# Recognition of a Schlafen AlbA-2 domain protein by a helical minibinder

A phenylalanine projects from a helix of the target, a Schlafen AlbA-2 domain-containing protein from Cytophagales. With the adjacent methionine, it forms a nonpolar patch among charged side chains and polar loops.

Target sequence: MLSAKKDSEYISLLIMQPEGETLDFKQNISNSEKIAKTLVAFANTSGGKIVIGVSDRKEIIGIDEHEEVFMIERASEKYCQPPVPIYFELYLHENYNYDTEMTEEKYILVVNVPKSSQKHFLLNKKGDLTSYIRIDDRSIPE

Starting minibinder, 74 residues: MSRERAFELFVDAAEELLGLDPDSGFVKAIHEYREERARRGELVRSATFEERAEILREEAGPDAEAVIEEVRRQ

A model of the two together, with the target as the first chain:
Amino acid sequence: MLSAKKDSEYISLLIMQPEGETLDFKQNISNSEKIAKTLVAFANTSGGKIVIGVSDRKEIIGIDEHEEVFMIERASEKYCQPPVPIYFELYLHENYNYDTEMTEEKYILVVNVPKSSQKHFLLNKKGDLTSYIRIDDRSIPE
Amino acid sequence: MSRERAFELFVDAAEELLGLDPDSGFVKAIHEYREERARRGELVRSATFEERAEILREEAGPDAEAVIEEVRRQ
Repeated sequence: MLSAKKDSEYISLLIMQPEGETLDFKQNISNSEKIAKTLVAFANTSGGKIVIGVSDRKEIIGIDEHEEVFMIERASEKYCQPPVPIYFELYLHENYNYDTEMTEEKYILVVNVPKSSQKHFLLNKKGDLTSYIRIDDRSIPE
Repeated sequence: MSRERAFELFVDAAEELLGLDPDSGFVKAIHEYREERARRGELVRSATFEERAEILREEAGPDAEAVIEEVRRQ
């Protein structure tokens, strides 16, 4: 079980950056095979982070830690060959809502993907292997 | 059955038993439930087994019952 950290400065610094070779933002993970492309691409290129719980507009939406961890681990174990090593960090974001006069608590999951010394491939549902690399903000087959 | 275990079982069962893409509207509807609660300032958390069963019935209709029964057996 992950322990949540409070580090508003770090989260703000991440969110202020555009997506790029080492950084990707997701509101949630709805497709394990799709996100496996990015896991493979980061592992094959320079490593990177996937920040989950942030909308396309850079709003902190929050996530359920268990569900997102499950989807990412599933992506690595089921759709990556060899599986991509990953490390998770959980952050708690607190925001005071002046309209409700209550503090809102939202969790953000940071998925760390170190650069790998091995070449990784996406294993699709048909059994085909495809390598991916990260170019700019995109995970591209090679 | 815990909320966490129910999520895991529904994702796998939908893919294996119904041929549903677990990353389709069914999984997105479950995530939308969580996002709607977060937008209201409530704590984000997983849906219960019964909540997920109802979502699946809405998405897959009668084919959902095979998945629901398989998950219930777990």

At the outset, the binder's first helix lies against this patch, target Phe70 and Met71, while its second helix meets the target loop around Asn28. Each design adds substitutions to the incumbent, the best design so far. All structures are computed rather than measured, as is every verdict on whether binding grows, weakens or holds. Residues belong to the binder unless assigned to the target.

## A47G

Glycine replaces Ala47, a loop residue that grazes target Glu67. The design is predicted to bind worse, and the model cannot place it reliably. Added flexibility may loosen the loop, where neighbouring Ser46 hydrogen-bonds to target Asp64 and Glu67.

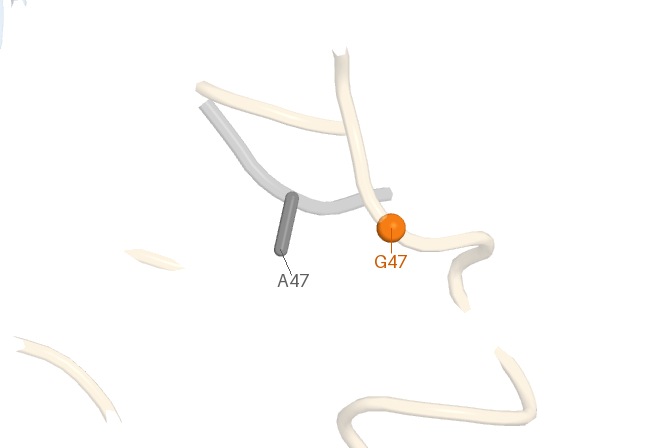
A47G overlaid on the incumbent's pose, with the old side chain gray and the new one orange; target residues, blue in close-ups, are too distant to appear here. Throughout, dashed lines are the polar contacts of just the one model drawn; the text counts only contacts that most of the models share.

## D21P

Asp21, at the start of the second helix and in marginal contact with target Lys125, becomes proline. Predicted binding is essentially unchanged, and the incumbent stays. Pro21 has no steady partner, Asp23 loses its contacts with target Asn31 and Ser32, and Ser46 loses a hydrogen bond to target Asp64. Proline often suits the beginning of a helix, which may offset these losses.

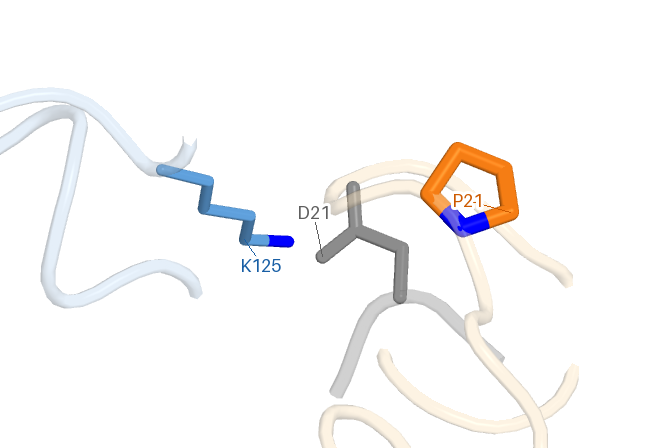
D21P beside target Lys125.

## G41S

Serine takes the place of Gly41, in a loop that brushes target Glu104. The predicted effect is negative, with no dependable binding arrangement. The loop may need a backbone conformation that favors glycine, but the contacts offer no explanation.

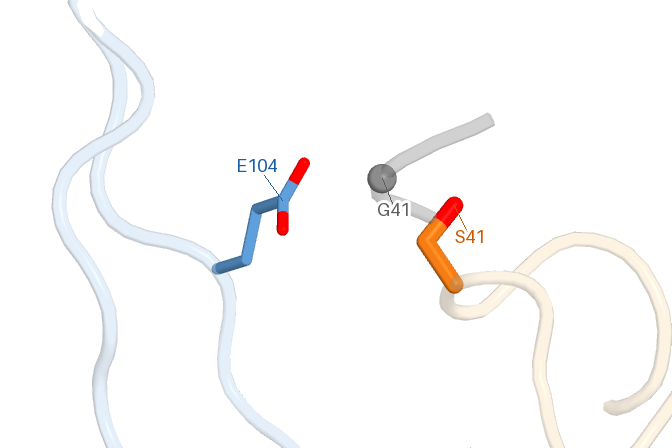
G41S overlaid on the incumbent's pose, near target Glu104.

## E15K + H31F

Glu15 in the first helix, salt-bridged to target Arg74 and Lys78, becomes lysine. His31 in the second, which hydrogen-bonds to target Asn28 and touches Ser30, becomes phenylalanine. This design comes out behind in the prediction, its position uncertain. Lysine would face like charges, and phenylalanine lacks histidine's hydrogen-bonding nitrogens, so either could be responsible.

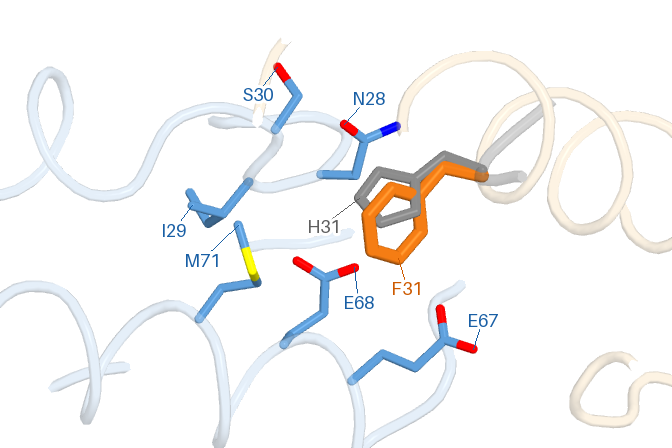
H31F overlaid on the incumbent's pose, among target Asn28, Ser30, Glu68 and Met71.

## E15G + V27I

Here the salt-bridging Glu15 becomes glycine, while Val27, lightly touching target Ser30 from the second helix, becomes isoleucine. By the model, the design is less likely to bind, and no convincing complex forms. Glycine removes a complementary charge and may weaken the helix, although the bulkier isoleucine could also contribute.

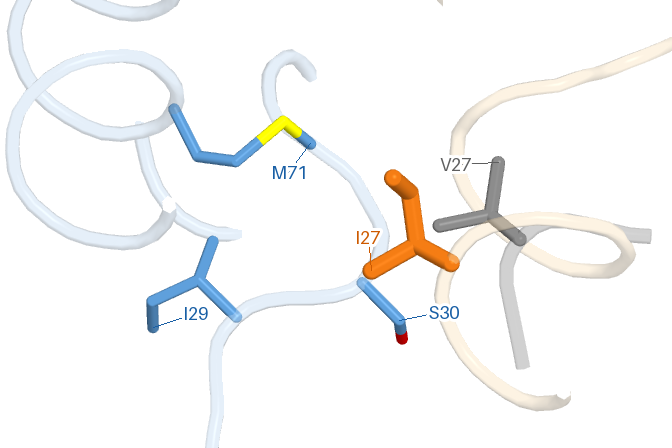
V27I with target Ile29, Ser30 and Met71.

## F7K

Lysine replaces Phe7, whose ring extends from the first helix against target Glu67, Phe70 and Met71. The design is predicted to bind worse and has no well-defined placement. A charged, flexible side chain is probably a poor replacement for a ring covering nonpolar surface.

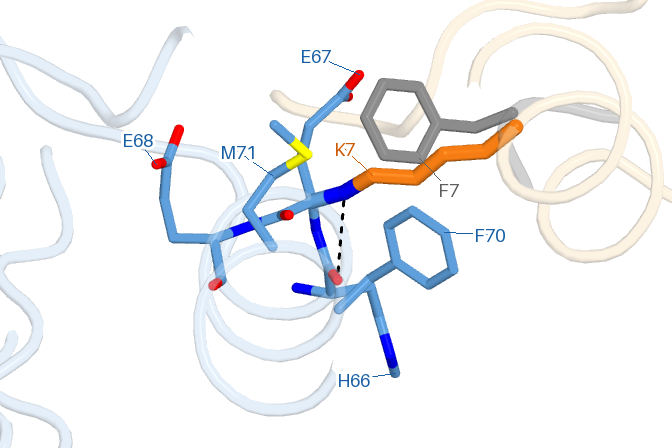
F7K with target His66, Glu67, Glu68, Phe70 and Met71.

## L20P

Leu20, in the loop between the first two helices, has no lasting target contact and is changed to proline. The predicted effect is positive, and this design becomes the incumbent. Pro20 rests against target Lys125. Its ring restricts the backbone, which may hold the turn in a shape suited to that contact.

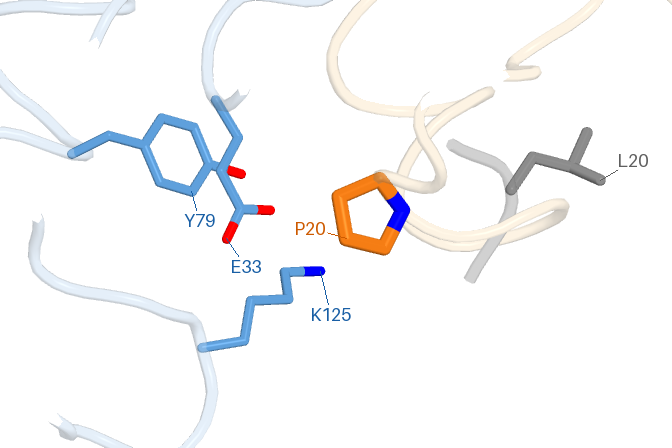
L20P with target Glu33, Tyr79 and Lys125, the previous binder overlaid on the new pose.

## D23P + E70R

Proline replaces Asp23, which now only skims target Asn31 from the second helix, and arginine replaces Glu70, a fourth-helix residue without a steady target partner. The pair comes out far ahead in the prediction and is carried forward.

Neither new residue engages the target, but the binder shifts. Asp21 gains a hydrogen bond to target Asn31, His31 meets target Met71, and Val44 meets target Ile63. Val27 leaves target Ser30 and Met71, and His31 gives up its bond to target Asn28. The benefit appears indirect and cannot be assigned to either substitution alone.

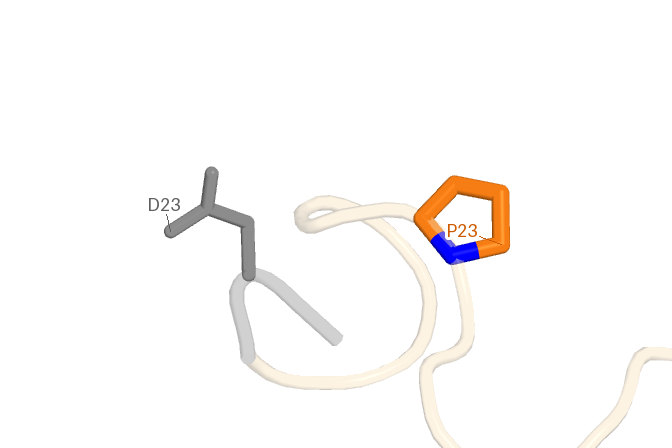
D23P, the previous binder overlaid on the new pose, with no target residue near enough to draw.

## E8R + P62E

Glu8, which hydrogen-bonds to target His66 and leans on Phe70 from the first helix, becomes arginine. Pro62, off the interface in the fourth helix, becomes glutamate. The design is predicted to bind far worse. Arg8 still touches target Phe70 but loses the hydrogen bond, and new salt bridges from Arg34 to target Glu67 and Glu68 do not rescue it. The missing bond may matter, though the two substitutions are not separated.

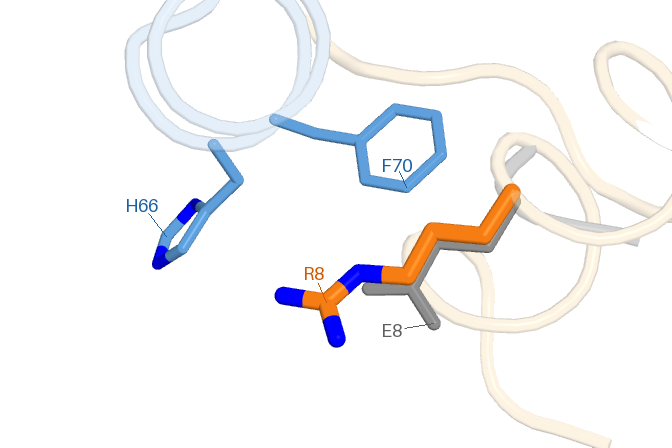
E8R with target His66 and Phe70.

## E4S + F7I

In the first helix, serine replaces Glu4, which lies against target His66, and isoleucine replaces Phe7 on the nonpolar patch. The predicted effect is strongly negative, and the binder's placement becomes unreliable. Isoleucine is still hydrophobic, so the ring's size and shape may count, but shortening residue 4 could share the blame.

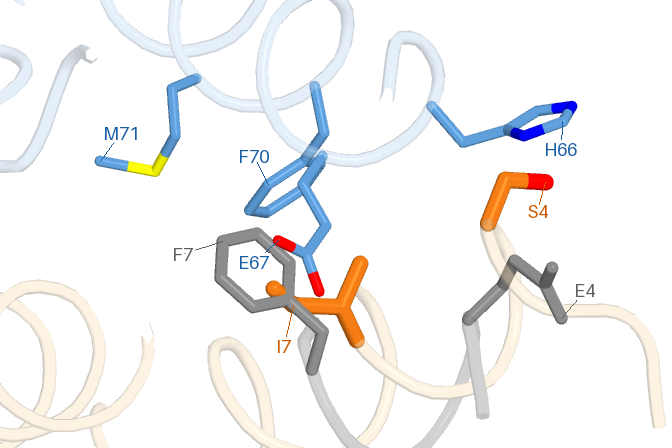
E4S + F7I with target His66, Glu67, Phe70 and Met71.

## E8R + L43S + S46T

Arginine again replaces Glu8, the partner of target His66, now alongside two loop substitutions. Leu43, against target Glu105 and Tyr107, becomes serine, and Ser46, hydrogen-bonded to target Asp64 and Glu67, becomes threonine. The model finds this design far less likely to bind. Thr46 preserves the serine's contacts, but Ser43 disengages and Arg8 lacks the histidine bond. These losses may outweigh a salt bridge that Arg45 gains with target Asp64 as the binder moves.

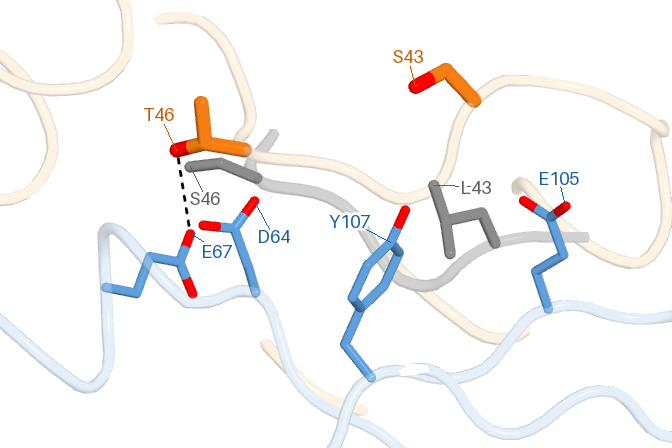
L43S + S46T with target Asp64, Glu67, Glu105 and Tyr107.

## E8A

Glu8 alone, in contact with target His66 and Phe70, is trimmed to alanine. The design falls far behind in the prediction. Ala8 still touches target Phe70, but the hydrogen bond disappears and the binder shifts, giving up the contacts that Asp21, His31 and Val44 gained with D23P + E70R. In this incumbent, the glutamate probably helps to fix the binder's orientation.

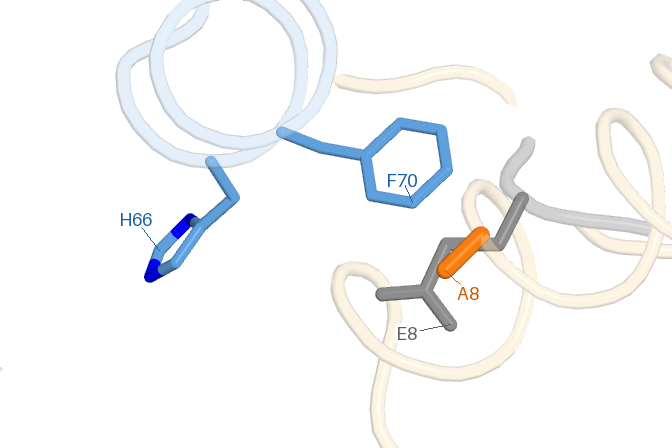
E8A with target His66 and Phe70.

## E8R + A14I + A38R

Glu8, bonded to target His66, becomes arginine, while Ala14 in the first helix becomes isoleucine and Ala38 in the second becomes arginine. Neither alanine has a steady target contact. The design is predicted to bind far better and takes over as incumbent.

Arg8 lies against target Phe70, Arg38 reaches target Ile61, and Ile14 has no persistent target partner. The binder repositions, so that the Pro20 backbone hydrogen-bonds to target Lys125, Ser24 meets target Asn31, and Val27 returns to target Ser30. Contacts from Val11, Asp12 and Glu15 to target Met71, Arg74 and Tyr79, respectively, are lost. Since E8R also appears in two unfavorable designs, its companions may support an arrangement that no longer needs the histidine bond, though no single substitution can be credited.

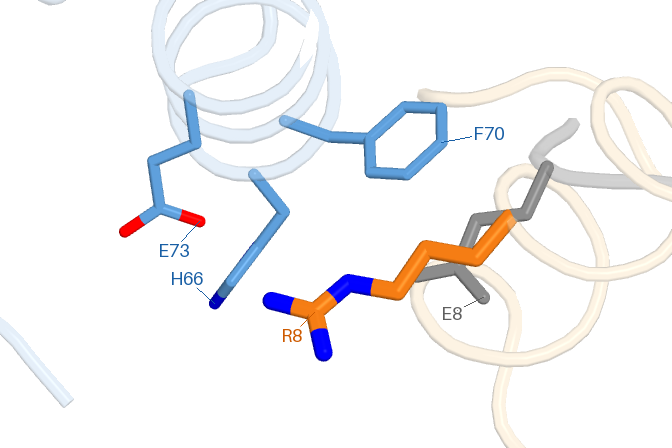
E8R with target His66, Phe70 and Glu73.

## E4W + F7V + D12N

Along the first helix, Glu4 beside target His66 becomes tryptophan, Phe7 on the nonpolar patch becomes valine, and Asp12, at the edge of target Phe70, becomes asparagine. The predicted effect is sharply negative, with no credible complex. Valine may underfill the ring's space, in keeping with the other replacements of Phe7, but its effect is not isolated.

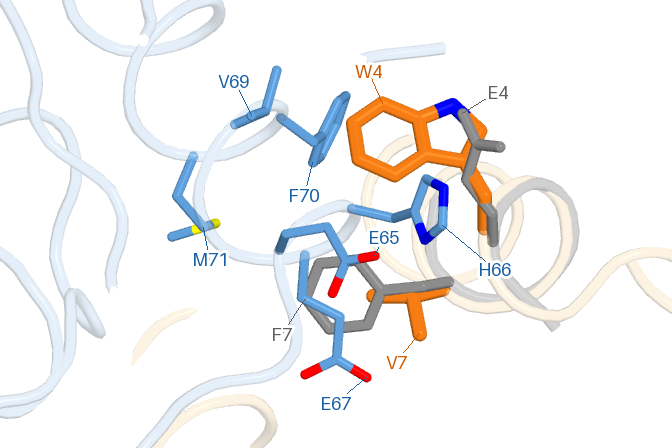
E4W + F7V overlaid on the incumbent's pose, near target His66, Glu67, Phe70 and Met71.

## H31R + E35F

His31, now hydrogen-bonded to target Asn28, Ser30 and Glu68, becomes arginine. One turn along, Glu35, which just reaches target Gln27 and Ile61, becomes phenylalanine. Binding is far less likely, by the model. In the shifted complex, Arg31 merely rests on target Ser30, and Phe35 hardly engages target Ile61. The long arginine apparently cannot reproduce the compact histidine's hydrogen bonds, and the added ring seems to offer little in return.

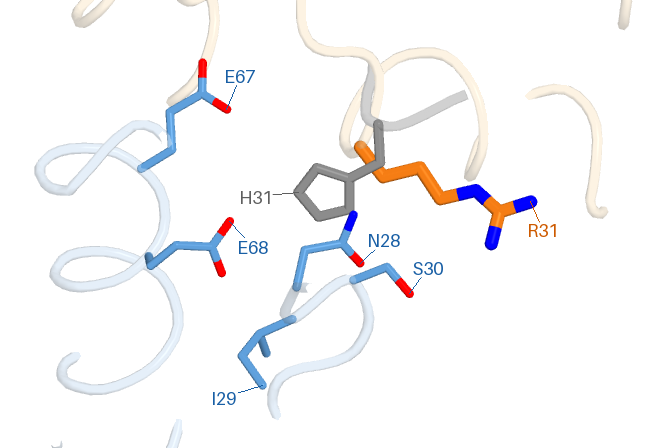
H31R with target Asn28, Ile29, Ser30, Glu67 and Glu68.

## K28V + R34Y + R38I

In the second helix, Lys28, grazing target Ser30, becomes valine; Arg34, against target Ile63, becomes tyrosine; and Arg38, against target Ile61, becomes isoleucine. The design comes out far behind in the prediction and cannot be positioned with confidence. Although both arginines touch nonpolar residues, their reach and charge may suit a surface that also carries target Asp64, Glu67 and Glu68. The two β-branched replacements could also weaken the helix.

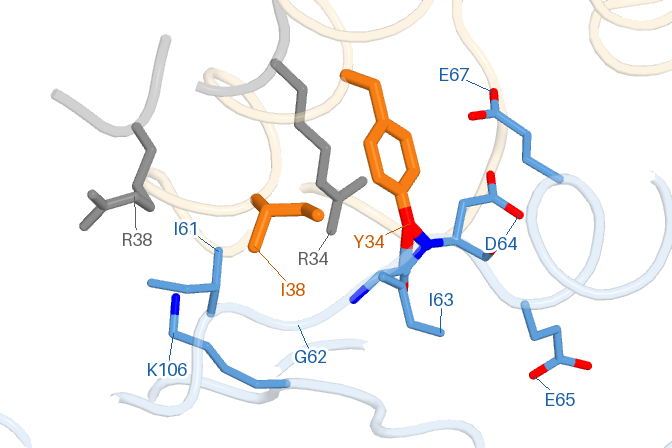
R34Y + R38I with target Ile61, Ile63, Asp64 and Glu67.

## F7K + H31K

Lysines replace both Phe7, on the nonpolar patch, and His31, bonded to target Asn28, Ser30 and Glu68. The design is predicted to bind far worse, with no trustworthy placement. F7K was already unfavorable alone in the starting design, and Lys31 probably cannot match the hydrogen-bonding geometry of a histidine ring.

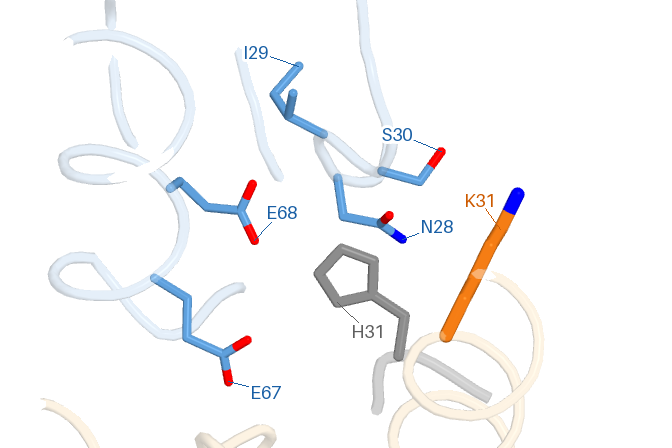
H31K with target Asn28, Ile29, Ser30, Glu67 and Glu68.

## V11L + K28R + H31D

Val11, touching target Phe70 and Arg74 from the first helix, becomes leucine. Lys28 near target Ser30 becomes arginine, and the hydrogen-bonding His31 becomes aspartate. The predicted effect is strongly negative, and the complex is poorly defined. Aspartate may be repelled by target Glu68 and leucine may crowd the patch, but their separate effects are unknown.

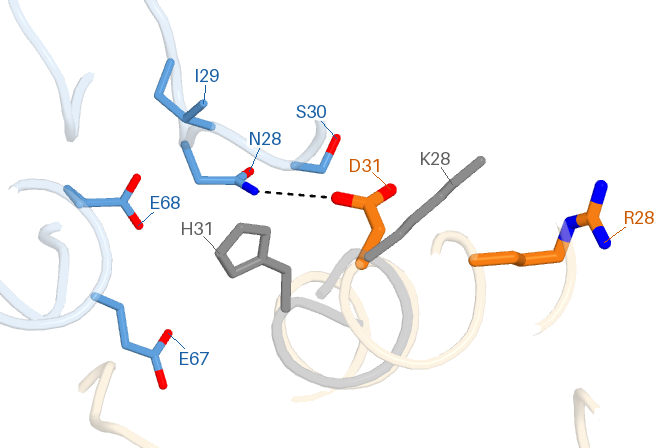
K28R + H31D with target Asn28, Ile29, Ser30, Glu67 and Glu68.

## The resulting binder

The best design overall carries E8R + A14I + L20P + D23P + A38R + E70R. It is predicted to bind far better than the starting design, and its interface is modelled with confidence.

Final sequence: MSRERAFRLFVDAIEELLGPDPPSGFVKAIHEYREERRRRGELVRSATFEERAEILREEAGPDAEAVIERVRRQ

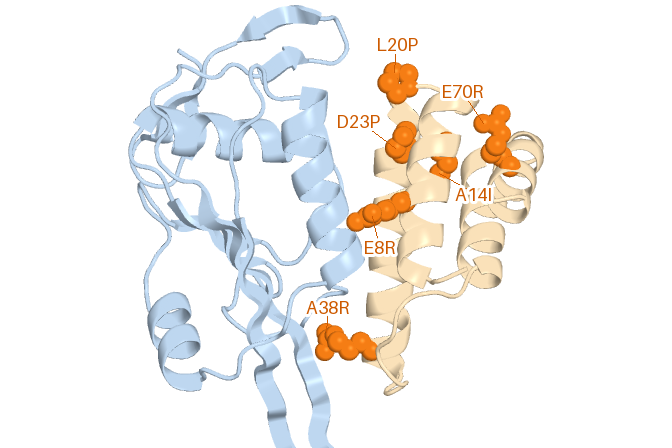
The whole final complex, with the target pale blue, the binder pale orange and the side chains that differ from the start as orange spheres.

## What the target asks of a binder

The predictions favor an aromatic ring at binder position 7 against target Phe70 and Met71, with the small, nonpolar Val11 alongside. They also favor an acid at position 15, facing target Arg74 and Lys78, and histidine at position 31, hydrogen-bonded to target Asn28, Ser30 and Glu68. Every design that replaces one of these comes out behind, although only Phe7 is tested alone.

Around this core, the preferred model sets Pro20 and Asp21 against target Lys125, and the long Arg34 and Arg38 along target Ile63 and Ile61. The small, polar Ser46 bonds to target Asp64, and the basic Arg52 pairs with target Glu67. Proline near the start of the second helix is favorable at position 20, neutral at 21 and part of a favorable pair at 23. Position 8 depends on context: replacing its glutamate improves the prediction only as E8R in company with A14I + A38R.

The predictions argue against charged or smaller aliphatic residues at position 7, loss of the acid at 15, other side chains at 31, and stripping the basic residues at 28, 34 and 38 together. They also favor keeping Gly41 and Ala47, loop residues whose faint target contacts understate their apparent importance.